# Mutating a minibinder against a Clostridium CarD family regulator

A tyrosine on an exposed β-strand marks this site on a CarD family transcriptional regulator from Clostridium, with lysine-rich loops around it. All structures and outcomes here are computed, not measured.

Target sequence: MFKVDDYIIYGGSGVCKIVDICPSPLKSGDKEKQYYKLKQIYEGKSIIYTPIDNHKIMMRKVISEQETNELIDHINIIESTFFDDNRSREEECKAAIHTHDCKELMKVCRGLHLIKEKQLEDGKKLSSMDNRYLKAAKELLLGEFSISLNKSKEQVEQLIIDRAKYNHN

Starting 67-residue binder: EDLDIEDVIILKADKLLKKAKENDEDDNEFEAPFTVNEDGKISPYRVRIIIDDDHFIIVYYDEKDKQ

The two are predicted to dock like this:
């Protein structure tokens, strides 16, 4: 059970803050049921009411600062192998993003970044499909890490870039 | 006196839920656009209700969420 002021991941809505635990706000709603009132931190900026016993949409706490640093410290050893053909790679990226797991999101970000670098060496650009998945995974990852590290998304992105370069051996 | 945006959204969501129950609709998701005049600025909003068994989720969007 989460508490007011907790930050959570709420399915595809990404990072949300629990701002209240309350009965249904609707006059026609069941006042015996309890809800989390969520405020979406980034994209959308929606207010969401979801039952506290919700099991349809994934809910978890934002990972700790320690867990975040451990993931970032090991970015260069995360296996990020993708299929070469676009269809299979799309399915891999989609599946990884659907897990809502930071390690899986990092695999997408690193894997697509490596493909982007390799294609740039050949004078090519990343496909629009791969760019969409890279952008989506990066926004979700940076959104969560910004909360767990108490930094801006830009600061987190720079931290990851610096760590990747430092450990590039 | 003055209702904030959240109060207006809740009233719209309640109306949508009531209308859905009265019409015995099979759909589990309902939404409606509306506008709010905030000190001369007209702002578009959208409310959506998702009904799932004996639970429901109220989600609303600022239509300007891209800005």
């Amino acid at each position: 059970m989460f508490k007011v002021d907790d930050y959570i991941i709420y399915g595809g809505s990404g990072v949300c803050k629990i701002v209240d635990i309350c009965p249904s706000p609707l006059k026609s709603g069941d006042k015996e049921k309890q809800y989390y009132k969520l405020k979406q931190i980034y994209e959308g900026k929606s207010i969401i009411y979801t039952p506290i016993d919700n099991h349809k949409i994934m809910m978890r706490k934002v990972i700790s600062e320690q867990e975040t640093n451990e993931l970032i410290d090991h970015i260069n050893i995360i296996e990020s192998t993708f299929f070469d053909d676009n269809r299979s790679r799309e399915e891999e990226c989609k599946a990884a993003i659907h897990t809502h797991d930071c390690k899986e999101l990092m695999k997408v970000c690193r894997g697509l970044h490596l493909i982007k670098e390799k294609q740039l060496e050949d004078g090519k650009k990343l496909s629009s499909m791969d760019n969409r998945y890279l952008k989506a995974a990066k926004e979700l990852l940076l959104g969560e890490f910004s909360i767990s590290l108490n930094k801006s998304k830009e600061q987190v992105e720079q931290l990851i870039i610096d760590r990747a370069k430092y450990n590039h051996n | 006196e003055d209702l904030d945006i959240e109060d207006v959204i809740i009233l719209k969501a309640d109306k949508l839920l009531k209308k859905a129950k009265e019409n015995d609709e099979d759909d589990n998701e309902f939404e409606a656009p509306f506008t709010v005049n905030e000190d001369g600025k007209i702002s578009p909003y959208r409310v959506r209700i998702i009904i799932d068994d004996d639970h429901f989720i109220i989600v609303y969007y600022d239509e300007k969420d891209k800005q």

The binder's third strand pairs with the target's, I58 to target Y49 and Y60 to target I47. Its first helix lies against the target's P25–S28 loop. Each round mutates the current lead, initially this starting design. Mutated residues are always the binder's.

## Round 1: I10M/D54Y/D62H

I10 rests on target P25, while D54 and D62 graze target K33 and G44. Predicted binding is about unchanged. The pose shifts, M10 adds target Y49, and Y54 meets target P51, N54 and K56. Losses elsewhere, including binder H55's hydrogen bond to target D53, may cancel these gains.

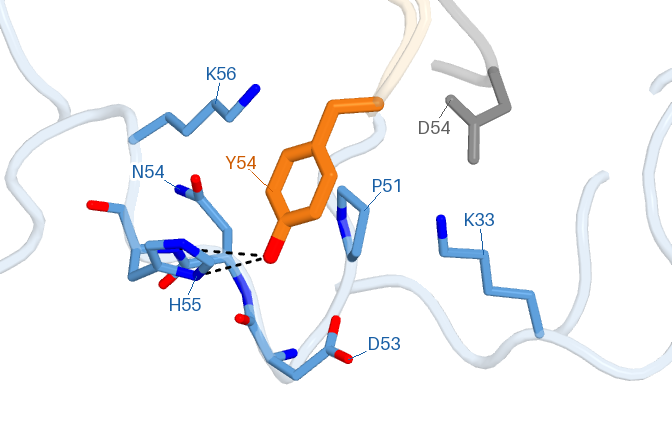
D54Y near target P51, N54 and K56, with the old binder overlaid on the new pose: old side chain gray, new orange, target blue. These views use one predicted model apiece and draw its polar contacts as dashes; the text follows the consensus of the predictions, so the two can differ.

## Round 2: D14F/K21D/I57V

D14 hydrogen-bonds to target K27 and S28, K21 brushes that serine, and I57 touches the target's own I57. The predicted effect is neutral. In a shifted pose, F14 finds target P25 and V57 finds target I48, so new nonpolar contacts may offset the lost hydrogen bonds.

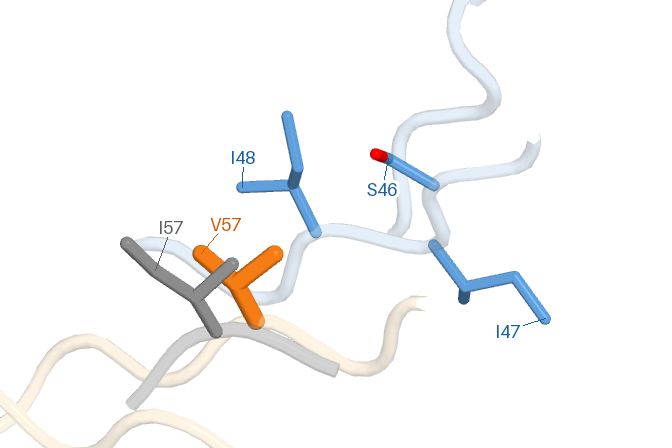
I57V beside target S46, I47 and I48, with the old binder overlaid.

## Round 3: H55K/Y60A/D62R

H55 contacts target P51 and D53, Y60 lies against target I47, and D62 skims target G44. The result is far more likely to bind, by the model, and becomes the current lead.

K55 stays on the proline and adds a salt bridge to target D53. A60 keeps the backbone hydrogen bond without the ring, and R62 remains peripheral. The new charge pair is an attractive explanation, but the three mutations cannot be separated.

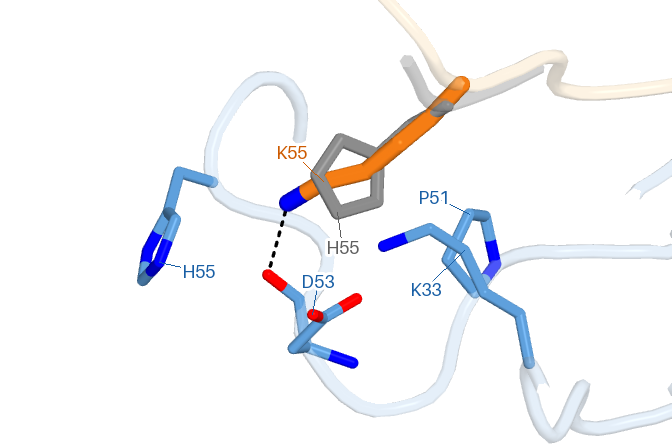
H55K among target K33, P51 and D53.

## Round 4: N28E/I57P/V59L

N28 grazes target K56, I57 sits on target T50 and I57, and V59 covers target I48. This variant is predicted to bind much worse. E28 gains a salt bridge to the lysine, but the pose moves and L59 now pairs with target Y49. Proline lacks a backbone NH and may encourage this slipped strand register.

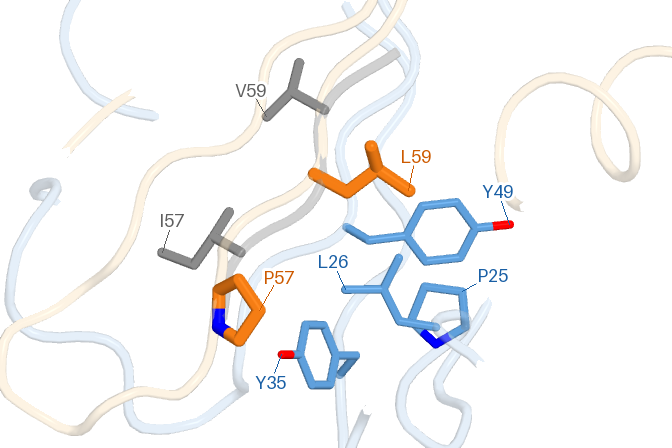
I57P/V59L near target L26, Y35 and Y49, with the old binder overlaid.

## Round 5: D14E/D52L/V59L

D14 contacts target L26 and K27, D52 leans on target K56, and V59 on target I48. Predicted binding holds level, and the lead stays. The longer E14 restores hydrogen bonds to target S28 that round 3 lost, and both leucines keep their predecessors' partners. Leucine at 59 can evidently be accommodated.

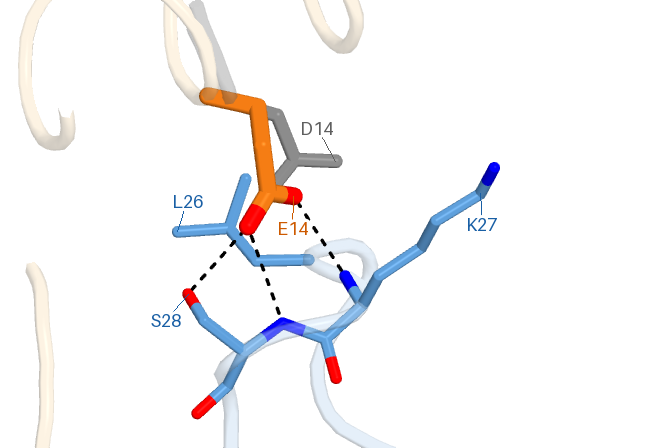
D14E beside target L26, K27 and S28.

## Round 6: D14Q/F56N/A60F

D14 hydrogen-bonds to the backbone of target K27, F56 lies on target L26, and A60 pairs with target I47. The predicted effect is strongly negative. Q14 retains only target L26, while N56 and F60 make glancing contacts. Losing loop and strand hydrogen bonds together is a plausible cause.

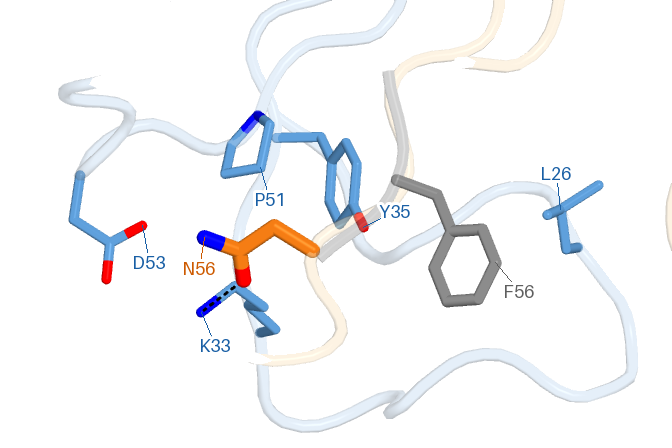
F56N near target L26, Y35 and P51.

## Round 7: I9T/A13Q/K55E

I9 and A13 lightly touch target I47 and L26, and K55 bridges to target D53. The model finds this variant far less likely to bind and cannot place it reliably. Repulsion between E55 and the target's aspartate is conceivable, but there are no trustworthy contacts to confirm it.

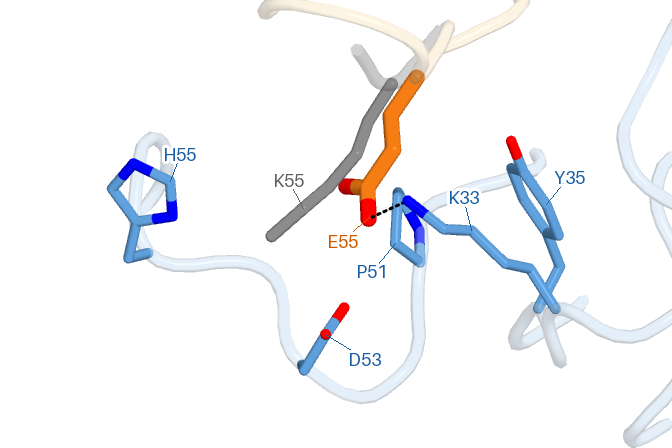
K55E with target K33, P51 and D53.

## Round 8: K55A/V59L/R62E

K55 holds target P51 and D53, V59 meets target I48, and R62 brushes target G44. Binding is predicted to be much worse. The binder slides, putting A55 on target T50 and L59 on target S46, with E62 free. Alanine may be too short to anchor this end of the strand.

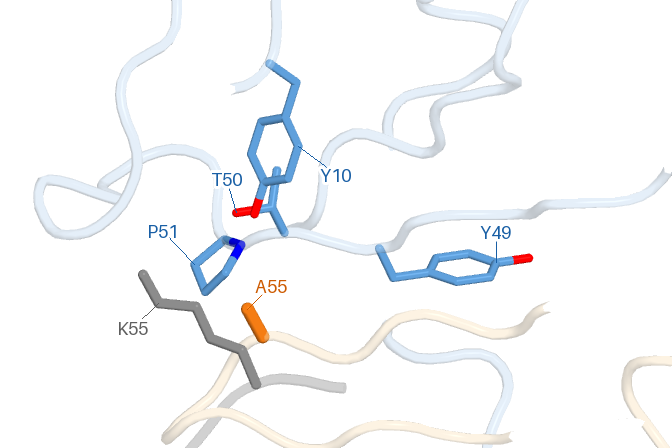
K55A near target Y49, T50 and P51, with the old binder overlaid.

## Round 9: F56L/Y61I/R62D

F56 rests on target L26, Y61 on target S46, and R62 is just within reach of target G44. Here the predicted effect is heavily negative. L56 keeps its partner and D62 gains a backbone hydrogen bond, but I61 makes little contact and binder D54 loses its salt bridge to target K33. The smaller side chains may fill the interface less well.

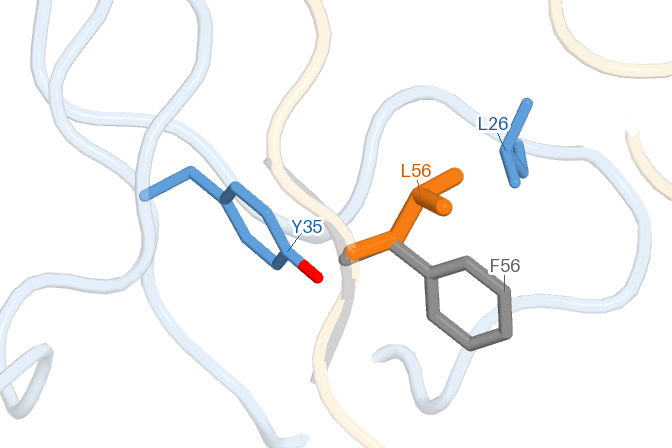
F56L beside target L26 and Y35.

## Round 10: E6Q/I50D/I51Q

E6 forms salt bridges with target K37 and K39, while I50 and I51 engage target K56. The variant is much less likely to bind, by the model. Q6 keeps only a hydrogen bond to target K37, and D50 and Q51 scarcely reach their lysine. Lost charge pairing could contribute, as could a second strand destabilized by polar residues.

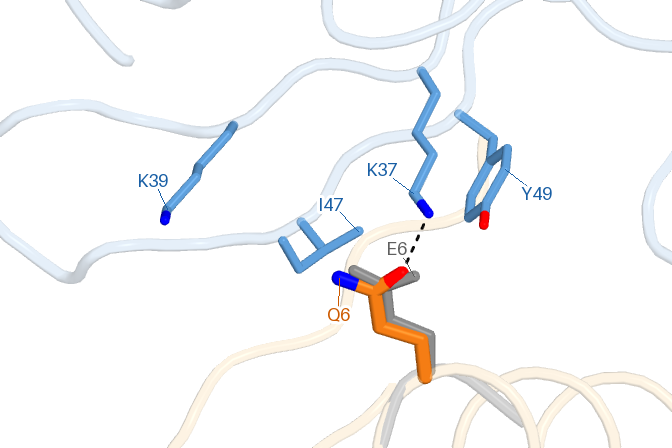
E6Q near target K37 and K39.

## Round 11: I57V/A60P/Y61H

I57 contacts target T50 and I57, A60 pairs with target I47, and Y61 covers target S46. This combination is predicted to bind worse. The pose shifts, V57 moves to target I48, P60 meets target K45, and H61 has no stable partner. Proline cannot donate a backbone hydrogen bond, which probably disturbs the pairing.

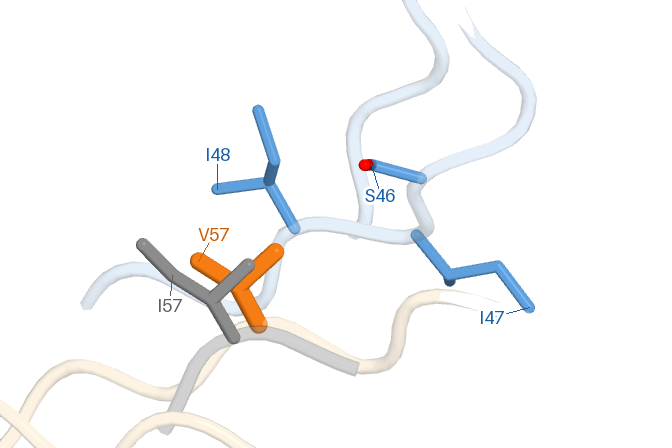
I57V with target S46, I47 and I48, with the old binder overlaid.

## Round 12: A13V/I50T/A60S

A13 skims target L26, I50 lies against target K56, and A60 hydrogen-bonds to target I47. Predicted binding is far worse. V13 sits more fully on the leucine, but T50 loses contact and S60 only grazes target K45. Binder I57 also leaves its partners, suggesting that the strand loosens along its length.

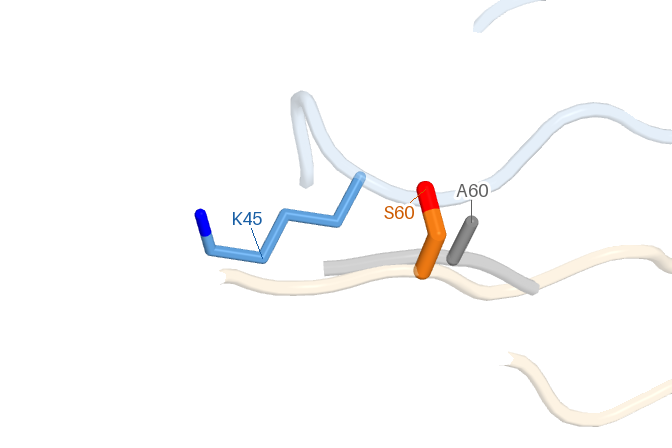
A60S near target K45, with the old binder overlaid.

## Round 13: E6D/K55R/Y61E

E6 bridges target K37 and K39, K55 bridges to target D53, and Y61 rests on target S46. The predicted effect is negative. R55 reproduces the lysine's contacts, but the shorter D6 reaches only target K37 and E61 moves to target G44. Those two mutations are the likelier causes.

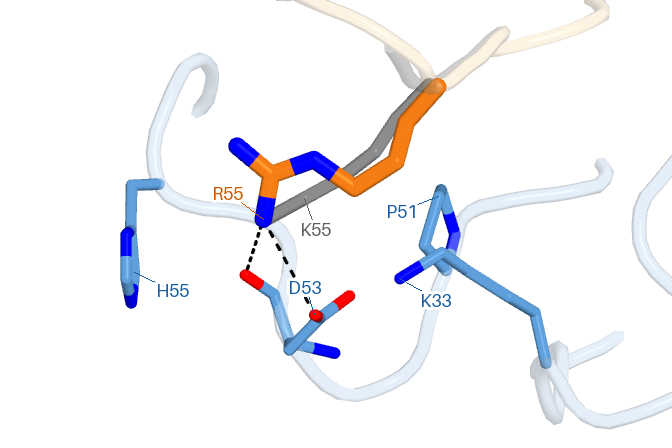
K55R among target K33, P51 and D53.

## Round 14: I5L/D14E/K55Y

I5 has no lasting target contact, D14 meets target L26 and K27, and K55 holds target P51 and D53. By the model, binding is about as likely as before. L5 brushes target I47, E14 again reaches target S28, and Y55 lies on target K33 and P51. The salt bridge at 55 thus seems dispensable, perhaps offset by the ring and E14.

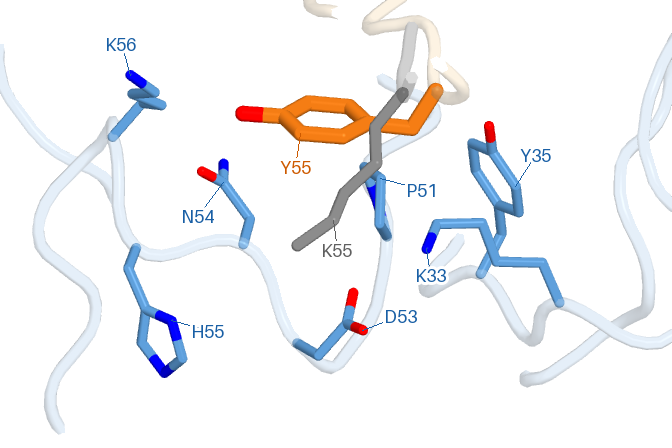
K55Y near target K33, P51 and D53.

## Round 15: I51E/D52H/V59I

I51 makes a backbone hydrogen bond to target K56, D52 leans on that lysine, and V59 touches target I48. The predicted effect is negligible. E51 loses contact, while H52 and I59 keep the same partners. Since 51 tolerates a polar residue here, round 10's loss more probably comes from position 6 or 50.

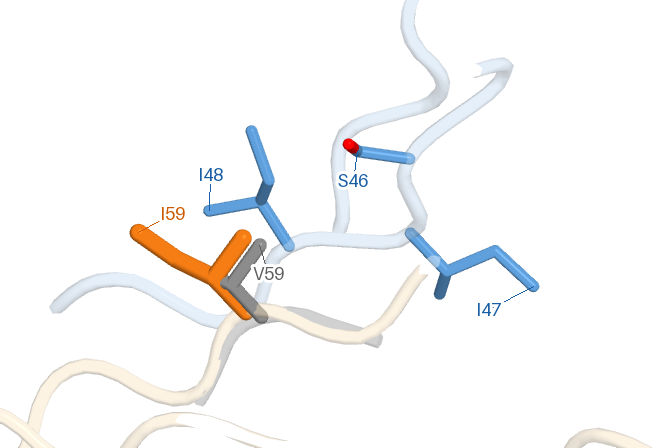
V59I beside target S46, I47 and I48.

## Round 16: V8K/D14E/D52L

V8 makes no steady contact with the target, D14 touches target L26 and K27, and D52 rests on target K56. This design is predicted to bind better and becomes the current lead.

E14 hydrogen-bonds to target S28, L52 stays on the lysine, and binder I9 settles on target I47. Round 5 shared D14E/D52L without gain, so the difference lies in adding K8 or retaining V59. K8 has no target partner, and the contacts do not settle the reason.

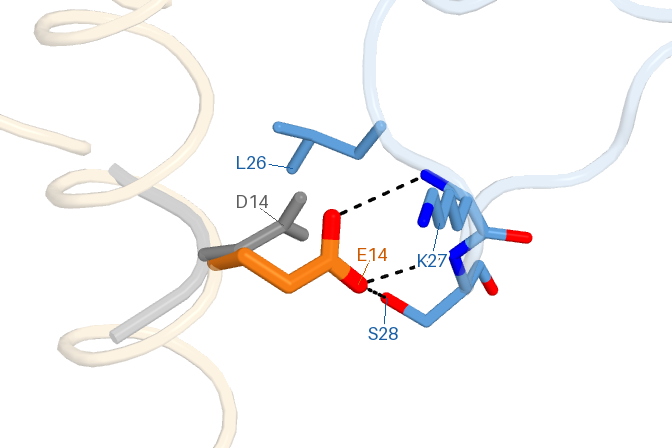
D14E against target L26, K27 and S28.

## Round 17: E25D/F56N/I57P

E25 has no regular partner, F56 contacts target L26 and Y35, and I57 sits on target T50 and I57. Predicted binding is much the same, so the lead stands. D25 stays free, but the pose shifts: N56 meets target K33, and P57 takes over phenylalanine's contacts. That handover may explain the tolerance, although P57 made the same contacts in round 4's large predicted loss.

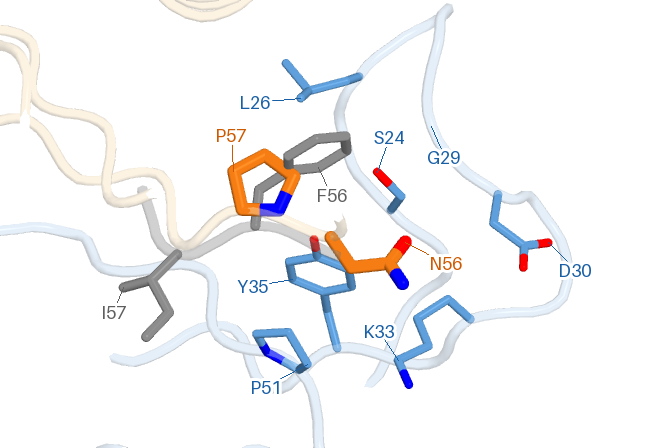
F56N/I57P near target L26, K33 and Y35, with the old binder overlaid.

## What this target wants

The best design comes from round 16 and carries V8K/D14E/D52L/H55K/Y60A/D62R. It is predicted to bind far better than the start, with a confidently modelled interface.

Final sequence: EDLDIEDKIILKAEKLLKKAKENDEDDNEFEAPFTVNEDGKISPYRVRIIILDDKFIIVAYREKDKQ

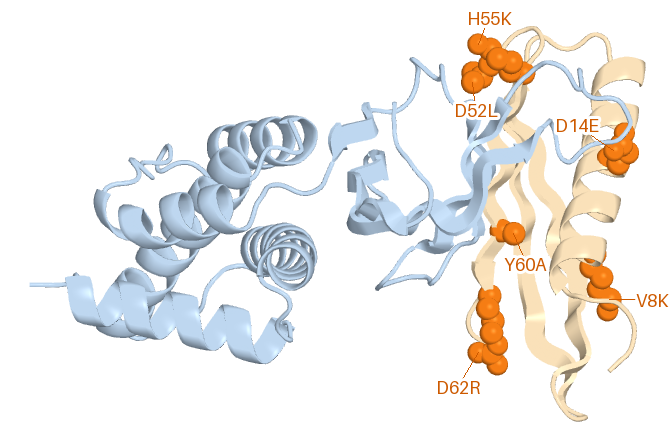
The final complex, target pale blue and binder pale orange, with side chains that differ from the start as orange spheres.

The predictions favor a paired strand, with binder I58 and A60 hydrogen-bonded to the backbone of target Y49 and I47. Nonpolar side chains support it: F56 on target L26, I57 on target T50 and I57, valine or a similar residue at 59 on target I48, and I50 on target K56. Y61 covers target S46. At 55 they favor a sizeable side chain over target P51, with lysine also pairing with target D53.

On the helix, they favor glutamate at 6 for target K37, isoleucines at 9 and 10 for target I47, P25 and Y49, and glutamate at 14 for the target's K27–S28 loop.

Combinations predicted to bind worse suggest avoiding alanine or glutamate at 55, polar residues at 50, and phenylalanine, proline or serine at 60. They also caution against replacing E6 or Y61, or returning 62 to an acid. None of these mutations was tried alone, so each preference remains an inference.